User: The target is secondary thiamine-phosphate synthase enzyme from Gammaproteobacteria: MKIYQTTLAFHTSNRGTFNITDDIDDVIAESDISIGLCHVFCQHTSASLIVTENADPTVRQDIEYWMKKNVIDGDRNFHHNYEGDDDMSGHIRTILTETSHTLPISNGELNLGTWQGLFLYEHRIGRFNRQVIVTIQGE

The starting nanobody is: QVQLQESGGGLVQAGGSLRLSCAASGNERRTNLIGWYRQAPGKEREFVAAISDGGETKYADSVKGRFTISRDNAKNTVYLQMNSLKPEDTAVYYCASIFLSYWGQGTQVTVSS

Predicted starting complex, target first:
């Protein structure tokens, strides 16, 4: 049983989803682990991780539409507003999605369904640096 | 690294047919899910079709029934058979490795009325 851990840095250009599936598979390849579990943890309160459909980008466009409609940037009832209109909404969006995932490893790569991708979901408008911890445990 | 090379584009009359090819090489781990996307002038790039190495397929609604995606695993090549072509199918067609977000250079398809 081996454990491998590293931190990935992502530079996000704006609010949106960024496919990181291949970046995680590269870490799995570096670990030399062929079967086990991959834990991915986003070290932020206004960015998160989602597993969703990977081929048709309109799925993620509709997810963002729903988020924008239901979690209003700069809602007048928000008490936390000193860091921009997208800060408190970013926190709520992160709670509505996931900070971490545990994913299966088989044959030295993520064993996702055909249409599943792992995405970093940036909830803030503008450019940010996001750190994701990857922990791999297996054989 | 994955390398993707499209071919088969050209000029065709409305109602005609065209077959695009995407030859994939390199890290085979990451050529298992290949998709076709297209971009018309002044429009955003859109999904057309995708196929897995096991033959599972997905199509955009706009092309269902007219386009067929297939693959030859021995040649590691993905094909897009485009039938009943319409002027609105005119675009640059791109082959992509979906997991890598990795694109070929594109091939032009022009459908004249």
């Amino acid at each position: 049983m081996k454990i491998y851990q590293t931190t990935l840095a992502f530079h996000t250009s704006n609010r949106g989803t960024f496919n990181i599936t291949d970046d995680i598979d590269d870490v799995i390849a570096e670990s030399d682990i062929s079967i086990g579990l991959c834990h991915v943890f986003c070290q932020h309160t206004s960015a998160s991780l989602i597993v969703t459909e990977n081929a048709d980008p309109t799925v993620r466009q509709d997810i963002e539409y729903w988020m924008k409609k239901n979690v209003i940037d700069g809602d007048r009832n928000f008490h936390h507003n000193y860091e921009g209109d997208d800060d408190m909404s970013g926190h709520i969006r992160t709670i509505l999605t996931e900070t971490s995932h545990t994913l299966p490893i088989s044959n030295g790569e993520l064993n996702l369904g055909t249409w599943q991708g792992l995405f970093l979901y940036e909830h803030r408008i503008g450019r940010f640096n996001r750190q994701v911890i990857v922990t791999i445990q297996g054989e | 690294q994955v390398q993707l090379q499209e071919s088969g584009g050209g000029l065709v009359q409305a109602g005609g047919s065209l077959r695009l090819s995407c030859a994939a090489s390199g890290n085979e781990r990451r050529t298992n899910l290949i998709g076709w996307y297209r971009q018309a002038p002044g429009k955003e790039r859109e999904f057309v079709a995708a196929i897995s190495d096991g033959g599972e397929t997905k199509y955009a609604d706009s092309v269902k029934g007219r386009f067929t995606i297939s693959r030859d695993n021995a040649k590691n090549t993905v094909y897009l058979q485009m039938n009943s072509l319409k002027p609105e199918d005119t675009a640059v067609y791109y082959c992509a490795s979906i997991f890598l977000s990795y694109w070929g250079q594109g091939t032009q398809v022009t459908v004249s009325s």

How does it sit?

Expert: The binder's Leu33, Ala50, Glu56 and Lys58 gather around target Trp115. Its Tyr37, Phe47 and Ile98 meet the target loop from Asn54 to Asp56, while its Arg30, Phe99 and Leu100 reach a target helix at Thr21 and Asp22. All structures and effects on binding here come from computation, not experiment.

User: What does Thr57Phe do?

Expert: Thr57, in the binder's CDR2, only grazes target Trp115. The mutation is predicted to boost binding and is kept. Phenylalanine also just brushes that ring, and binder Glu56 loses its hydrogen bond to it, so the contacts don't explain the gain.

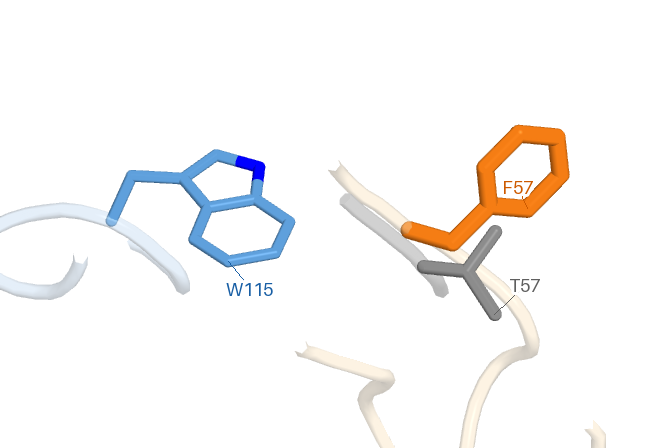
Thr57Phe beside target Trp115, with the old side chain gray, the new one orange and the target blue. Each close-up shows one of several predicted models, with close polar atoms joined by dashes; a bond that most other predictions lack is treated as absent in the text.

User: And Leu33Gln?

Expert: Leu33 in CDR1 rests against target Thr114 and Trp115. This variant is less likely to bind, by the model, than the best design so far. Glutamine keeps both contacts and hydrogen-bonds to the Trp115 backbone, but burying its polar amide may cost more than that bond returns.

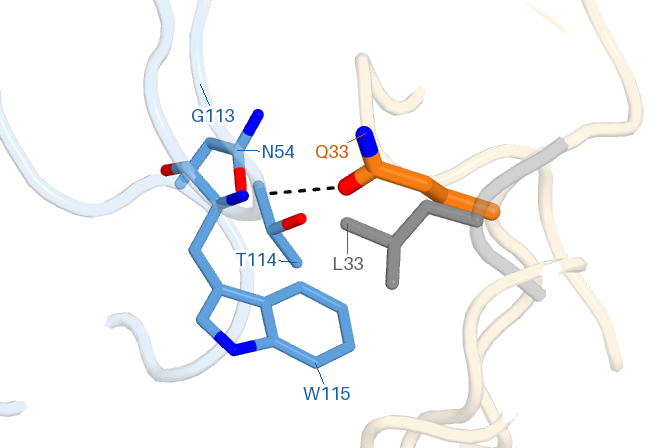
Leu33Gln with target Asn54, Thr114 and Trp115.

User: What about Leu33Tyr, Ile98Thr and Leu100His together?

Expert: Leu33 lies on target Thr114 and Trp115; in CDR3, Ile98 covers target Asn54 and Ala55, and Leu100 meets target Asp22. Predicted binding falls sharply. Tyr33 hydrogen-bonds to target Asn54 and Ala55, and His100 moves against Asn54, but Thr98 leaves that loop. The lost isoleucine packing may matter, though no mutation is isolated.

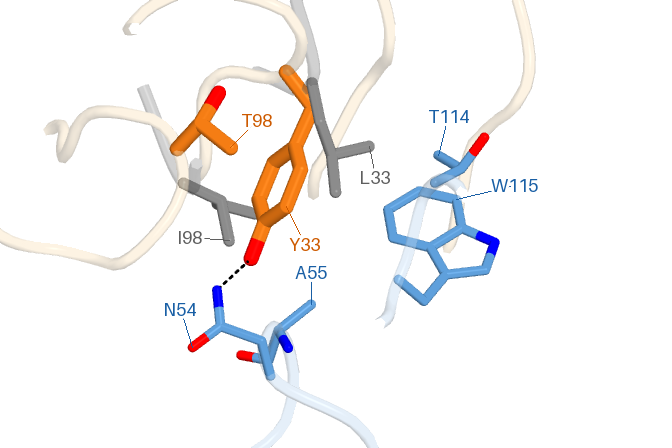
Leu33Tyr and Ile98Thr with target Asn54, Ala55, Thr114 and Trp115.

User: How about Arg29Leu, Leu33Lys and Phe99Ser?

Expert: Arg29 in CDR1 forms a salt bridge with target Asp26 and touches Glu109; binder Leu33 and Phe99 share target Thr114, with Leu33 also on Trp115. Predicted binding is about unchanged, and the set is not kept. The binder shifts: Leu29 loses the bridge, while Lys33 hydrogen-bonds to the target's Thr114 backbone and Ser99 to its Asp22. Gains and losses may cancel.

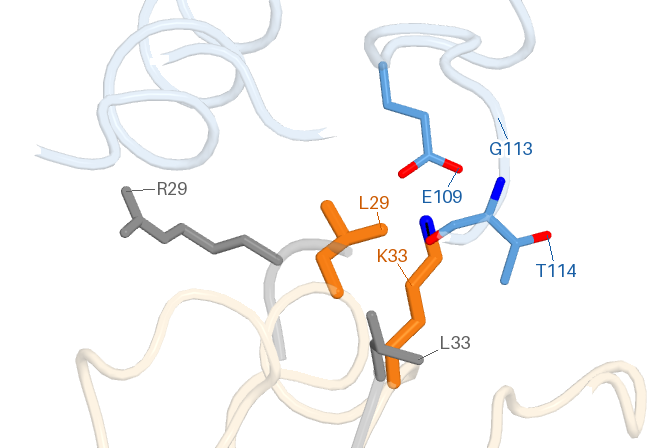
Arg29Leu and Leu33Lys near target Glu109 and Thr114, with the old binder laid onto the new pose.

User: And Arg29Asp alone?

Expert: This replaces the arginine touching target Asp26 and Glu109, and is predicted to diminish binding. Aspartate finds no lasting contact, probably because this acidic surface repels it.

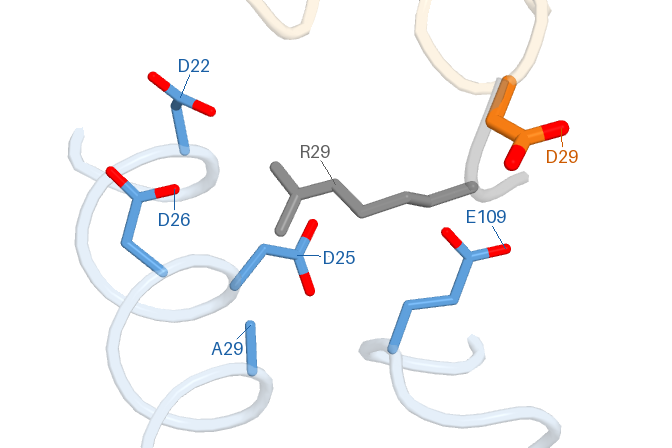
Arg29Asp with target Asp22, Asp25, Asp26 and Glu109.

User: What happens with Leu33Asn?

Expert: The leucine on target Thr114 and Trp115 is exchanged, leaving the design far less likely to bind, by the model. Asparagine hydrogen-bonds to the Thr114 backbone but loses the packing, plausibly being too polar to replace leucine and shorter than glutamine.

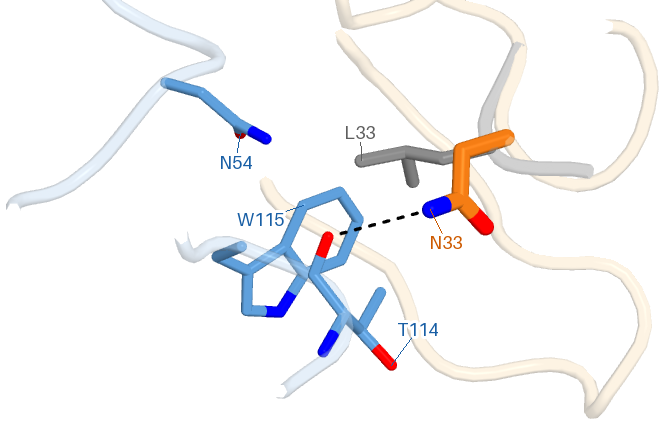
Leu33Asn with target Asn54, Thr114 and Trp115.

User: And Arg30Tyr?

Expert: In the best design so far, Arg30 pairs with target Asp25 and hydrogen-bonds to the target's Leu110 backbone. Modelled binding weakens. Tyrosine leans on target Asp22 and hydrogen-bonds to Asp26, which may not repay the lost contacts.

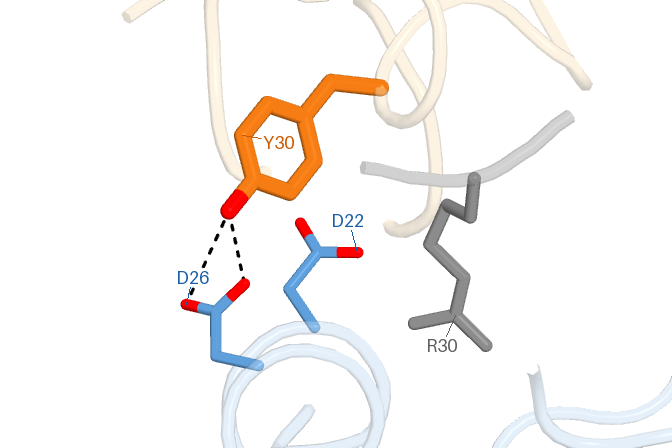
Arg30Tyr near target Asp22 and Asp26, with the old binder laid onto the new pose.

User: What does Phe57Ser do?

Expert: Phe57 only skims target Trp115. The swap is predicted to diminish binding. Serine skims it too, and binder Glu56 regains its hydrogen bond there. Position 57 may prefer larger nonpolar residues for reasons the contacts don't reveal.

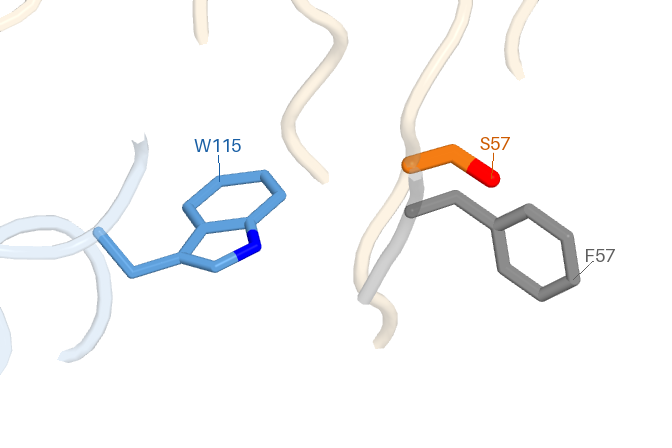
Phe57Ser beside target Trp115.

User: And Ser101Asn?

Expert: Ser101 in CDR3 hardly reaches target Asn19. The model sees essentially no difference in binding, so serine stays. Asparagine holds no steady contact, suggesting a peripheral position.

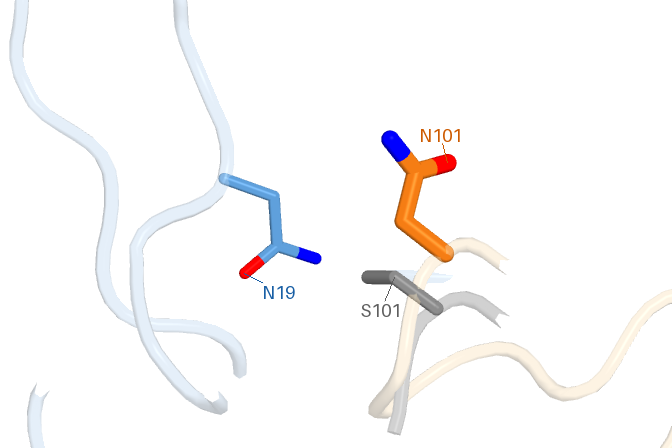
Ser101Asn beside target Asn19.

User: What about Phe99Asn?

Expert: Phe99 lies against target Thr114. The variant is more likely to bind, by the model, and becomes the best design so far. Asn99 hydrogen-bonds to target Asn19 and Asn54 and rests on Thr21. An amide, able to donate and accept hydrogen bonds, probably suits this polar patch better than a ring.

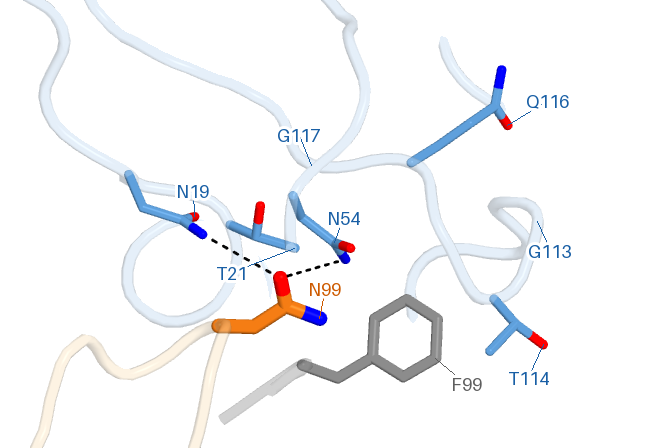
Phe99Asn with target Asn19, Thr21, Asn54 and Thr114.

User: How do Glu56Leu, Phe57Trp and Ile98Gln fare?

Expert: Glu56 hydrogen-bonds to target Thr114, Phe57 grazes target Trp115, and Ile98 covers target Asn54 and Ala55. The trio is predicted to diminish binding greatly. Leu56 cannot make the hydrogen bond, Trp57 remains marginal, and Gln98 scarcely meets the loop. Binder Arg29 also loses its salt bridges, so several losses could contribute.

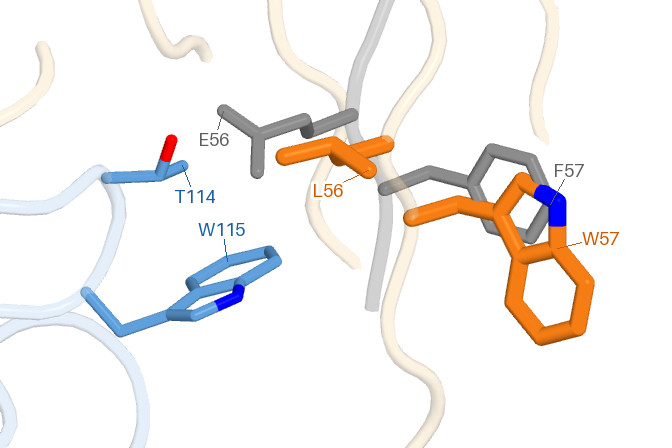
Glu56Leu and Phe57Trp with target Thr114 and Trp115.

User: And Ser52Gln, Phe57Gly and Ile98Leu?

Expert: In CDR2, Ser52 and Phe57 brush target Thr114 and Trp115 respectively, while binder Ile98 sits on target Asn54 and Ala55. Binding becomes far less likely, by the model. The binder cannot be placed reliably, so contacts offer no explanation.

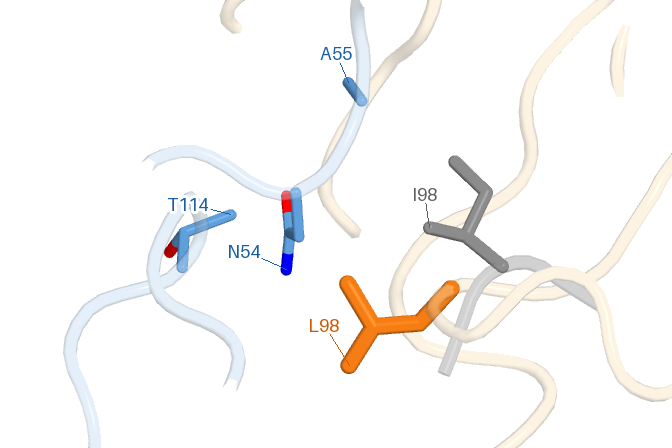
Ile98Leu with target Asn54, Ala55 and Thr114.

User: What does Lys58Phe do?

Expert: Lys58 in CDR2 forms a salt bridge with target Glu53 and lies along Trp115. Predicted binding drops steeply. Phenylalanine still meets the tryptophan but cannot pair with the glutamate, suggesting that the charge matters. Binder Arg29 also loses its bridge to target Asp22.

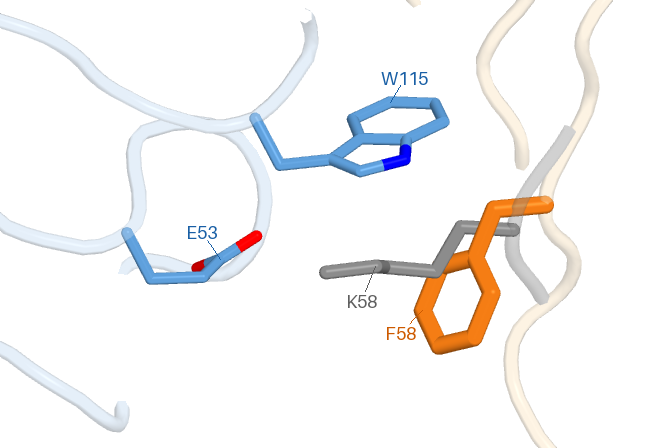
Lys58Phe with target Glu53 and Trp115.

User: What about Ile98Arg, Asn99Phe and Leu100Arg?

Expert: These CDR3 residues together contact target Asn19, Thr21, Asp22, Asn54 and Ala55. This trial is predicted to diminish binding. Arg98 hydrogen-bonds to the target backbone at Leu112 and Gly113, but Phe99 gives up asparagine's hydrogen bonds, and Arg100 approaches target Arg60. Lost bonds and charge repulsion may both contribute.

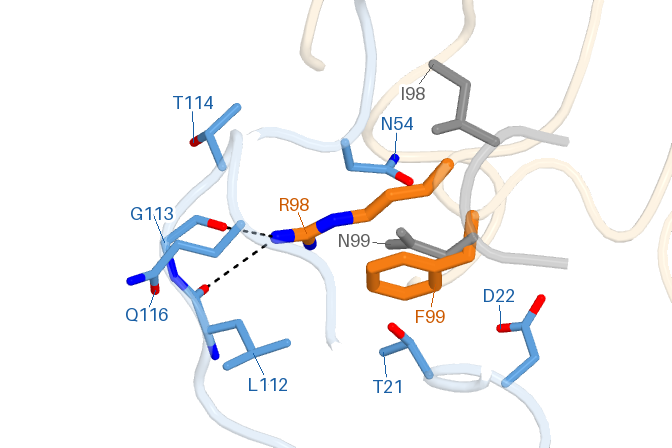
Asn99Phe and Ile98Arg with target Thr21, Asp22, Asn54, Leu112 and Gly113.

User: And Phe57Trp by itself?

Expert: Phe57 sits at the fringe of target Trp115. Modelled binding holds level, and phenylalanine stays. Tryptophan makes the same glancing contact, which suggests that Glu56Leu, Ile98Gln or both drove the earlier trio's loss.

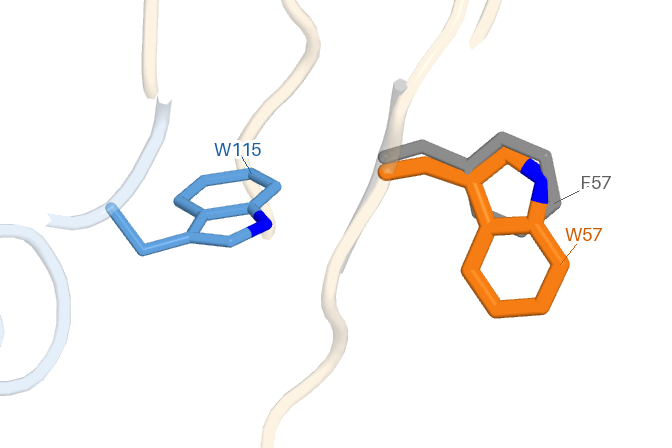
Phe57Trp beside target Trp115.

User: How about Arg30His, Glu56Asp and Leu100Ser?

Expert: Arg30 now pairs with target Asp22 and Asp26, Glu56 hydrogen-bonds to target Thr114, and Leu100 touches target Asp22. The combination is predicted to boost binding and is carried forward. His30 lies against both aspartates and hydrogen-bonds to Asp26, Asp56 keeps the threonine bond, and the Ser100 backbone bonds to target Asp22. Binder Arg29 switches its charge pairing to target Asp25. A better polar fit along the helix is plausible, but no single mutation can be credited.

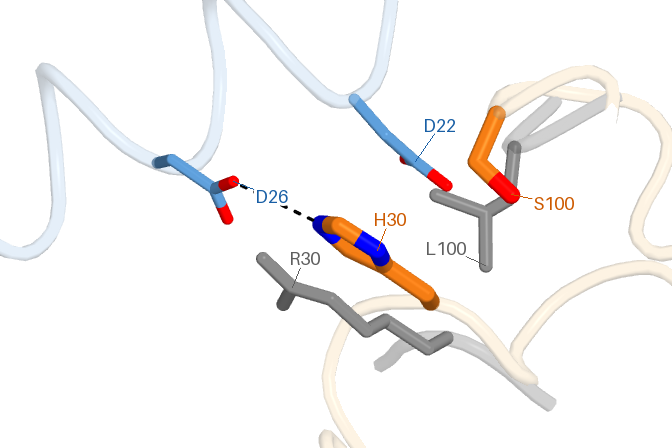
Arg30His and Leu100Ser with target Asp22 and Asp26.

User: And Phe57Leu?

Expert: Phe57 still only grazes target Trp115. The variant is about as likely to bind, by the model, and is not adopted. Leucine touches just as lightly, so an aromatic ring seems unnecessary.

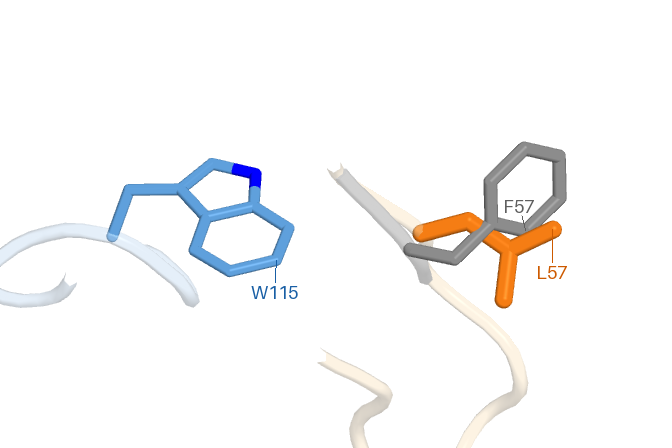
Phe57Leu beside target Trp115.

User: Which design is best overall?

Expert: The one carrying Arg30His, Glu56Asp, Thr57Phe, Phe99Asn and Leu100Ser: QVQLQESGGGLVQAGGSLRLSCAASGNERHTNLIGWYRQAPGKEREFVAAISDGGDFKYADSVKGRFTISRDNAKNTVYLQMNSLKPEDTAVYYCASINSSYWGQGTQVTVSS

By the model, it is far more likely to bind than the start, and its interface is confidently predicted.

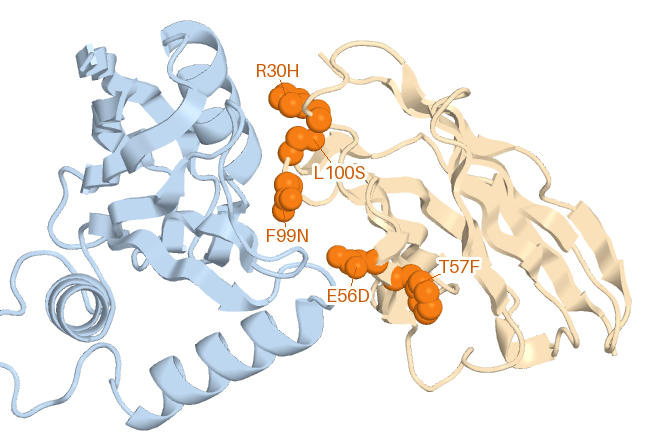
The final complex, with the target pale blue, the binder pale orange and the changed side chains as orange spheres.

User: What does this target want from a binder?

Expert: The predictions favor nonpolar packing surrounded by matched polar contacts. Binder Leu33 covers target Trp115, and Ile98 covers target Asn54 and Ala55, though the evidence for isoleucine comes only from combined mutations. Around them, the model favors positive Lys58 against target Glu53, an amide at binder position 99 linking target Asn19 and Asn54, and a hydrogen-bond acceptor at 56 for target Thr114.

Along the target's acidic helix, it favors binder Arg29, with His30 and Ser100 supported only as part of a set. Binder position 57 does best with a sizeable hydrophobic residue, despite little contact.

The predictions argue against negative charge at 29, tyrosine at 30, amides at 33, small polar residues at 57 and losing the charge at 58. A new hydrogen bond alone need not repay the packing or salt bridge it replaces.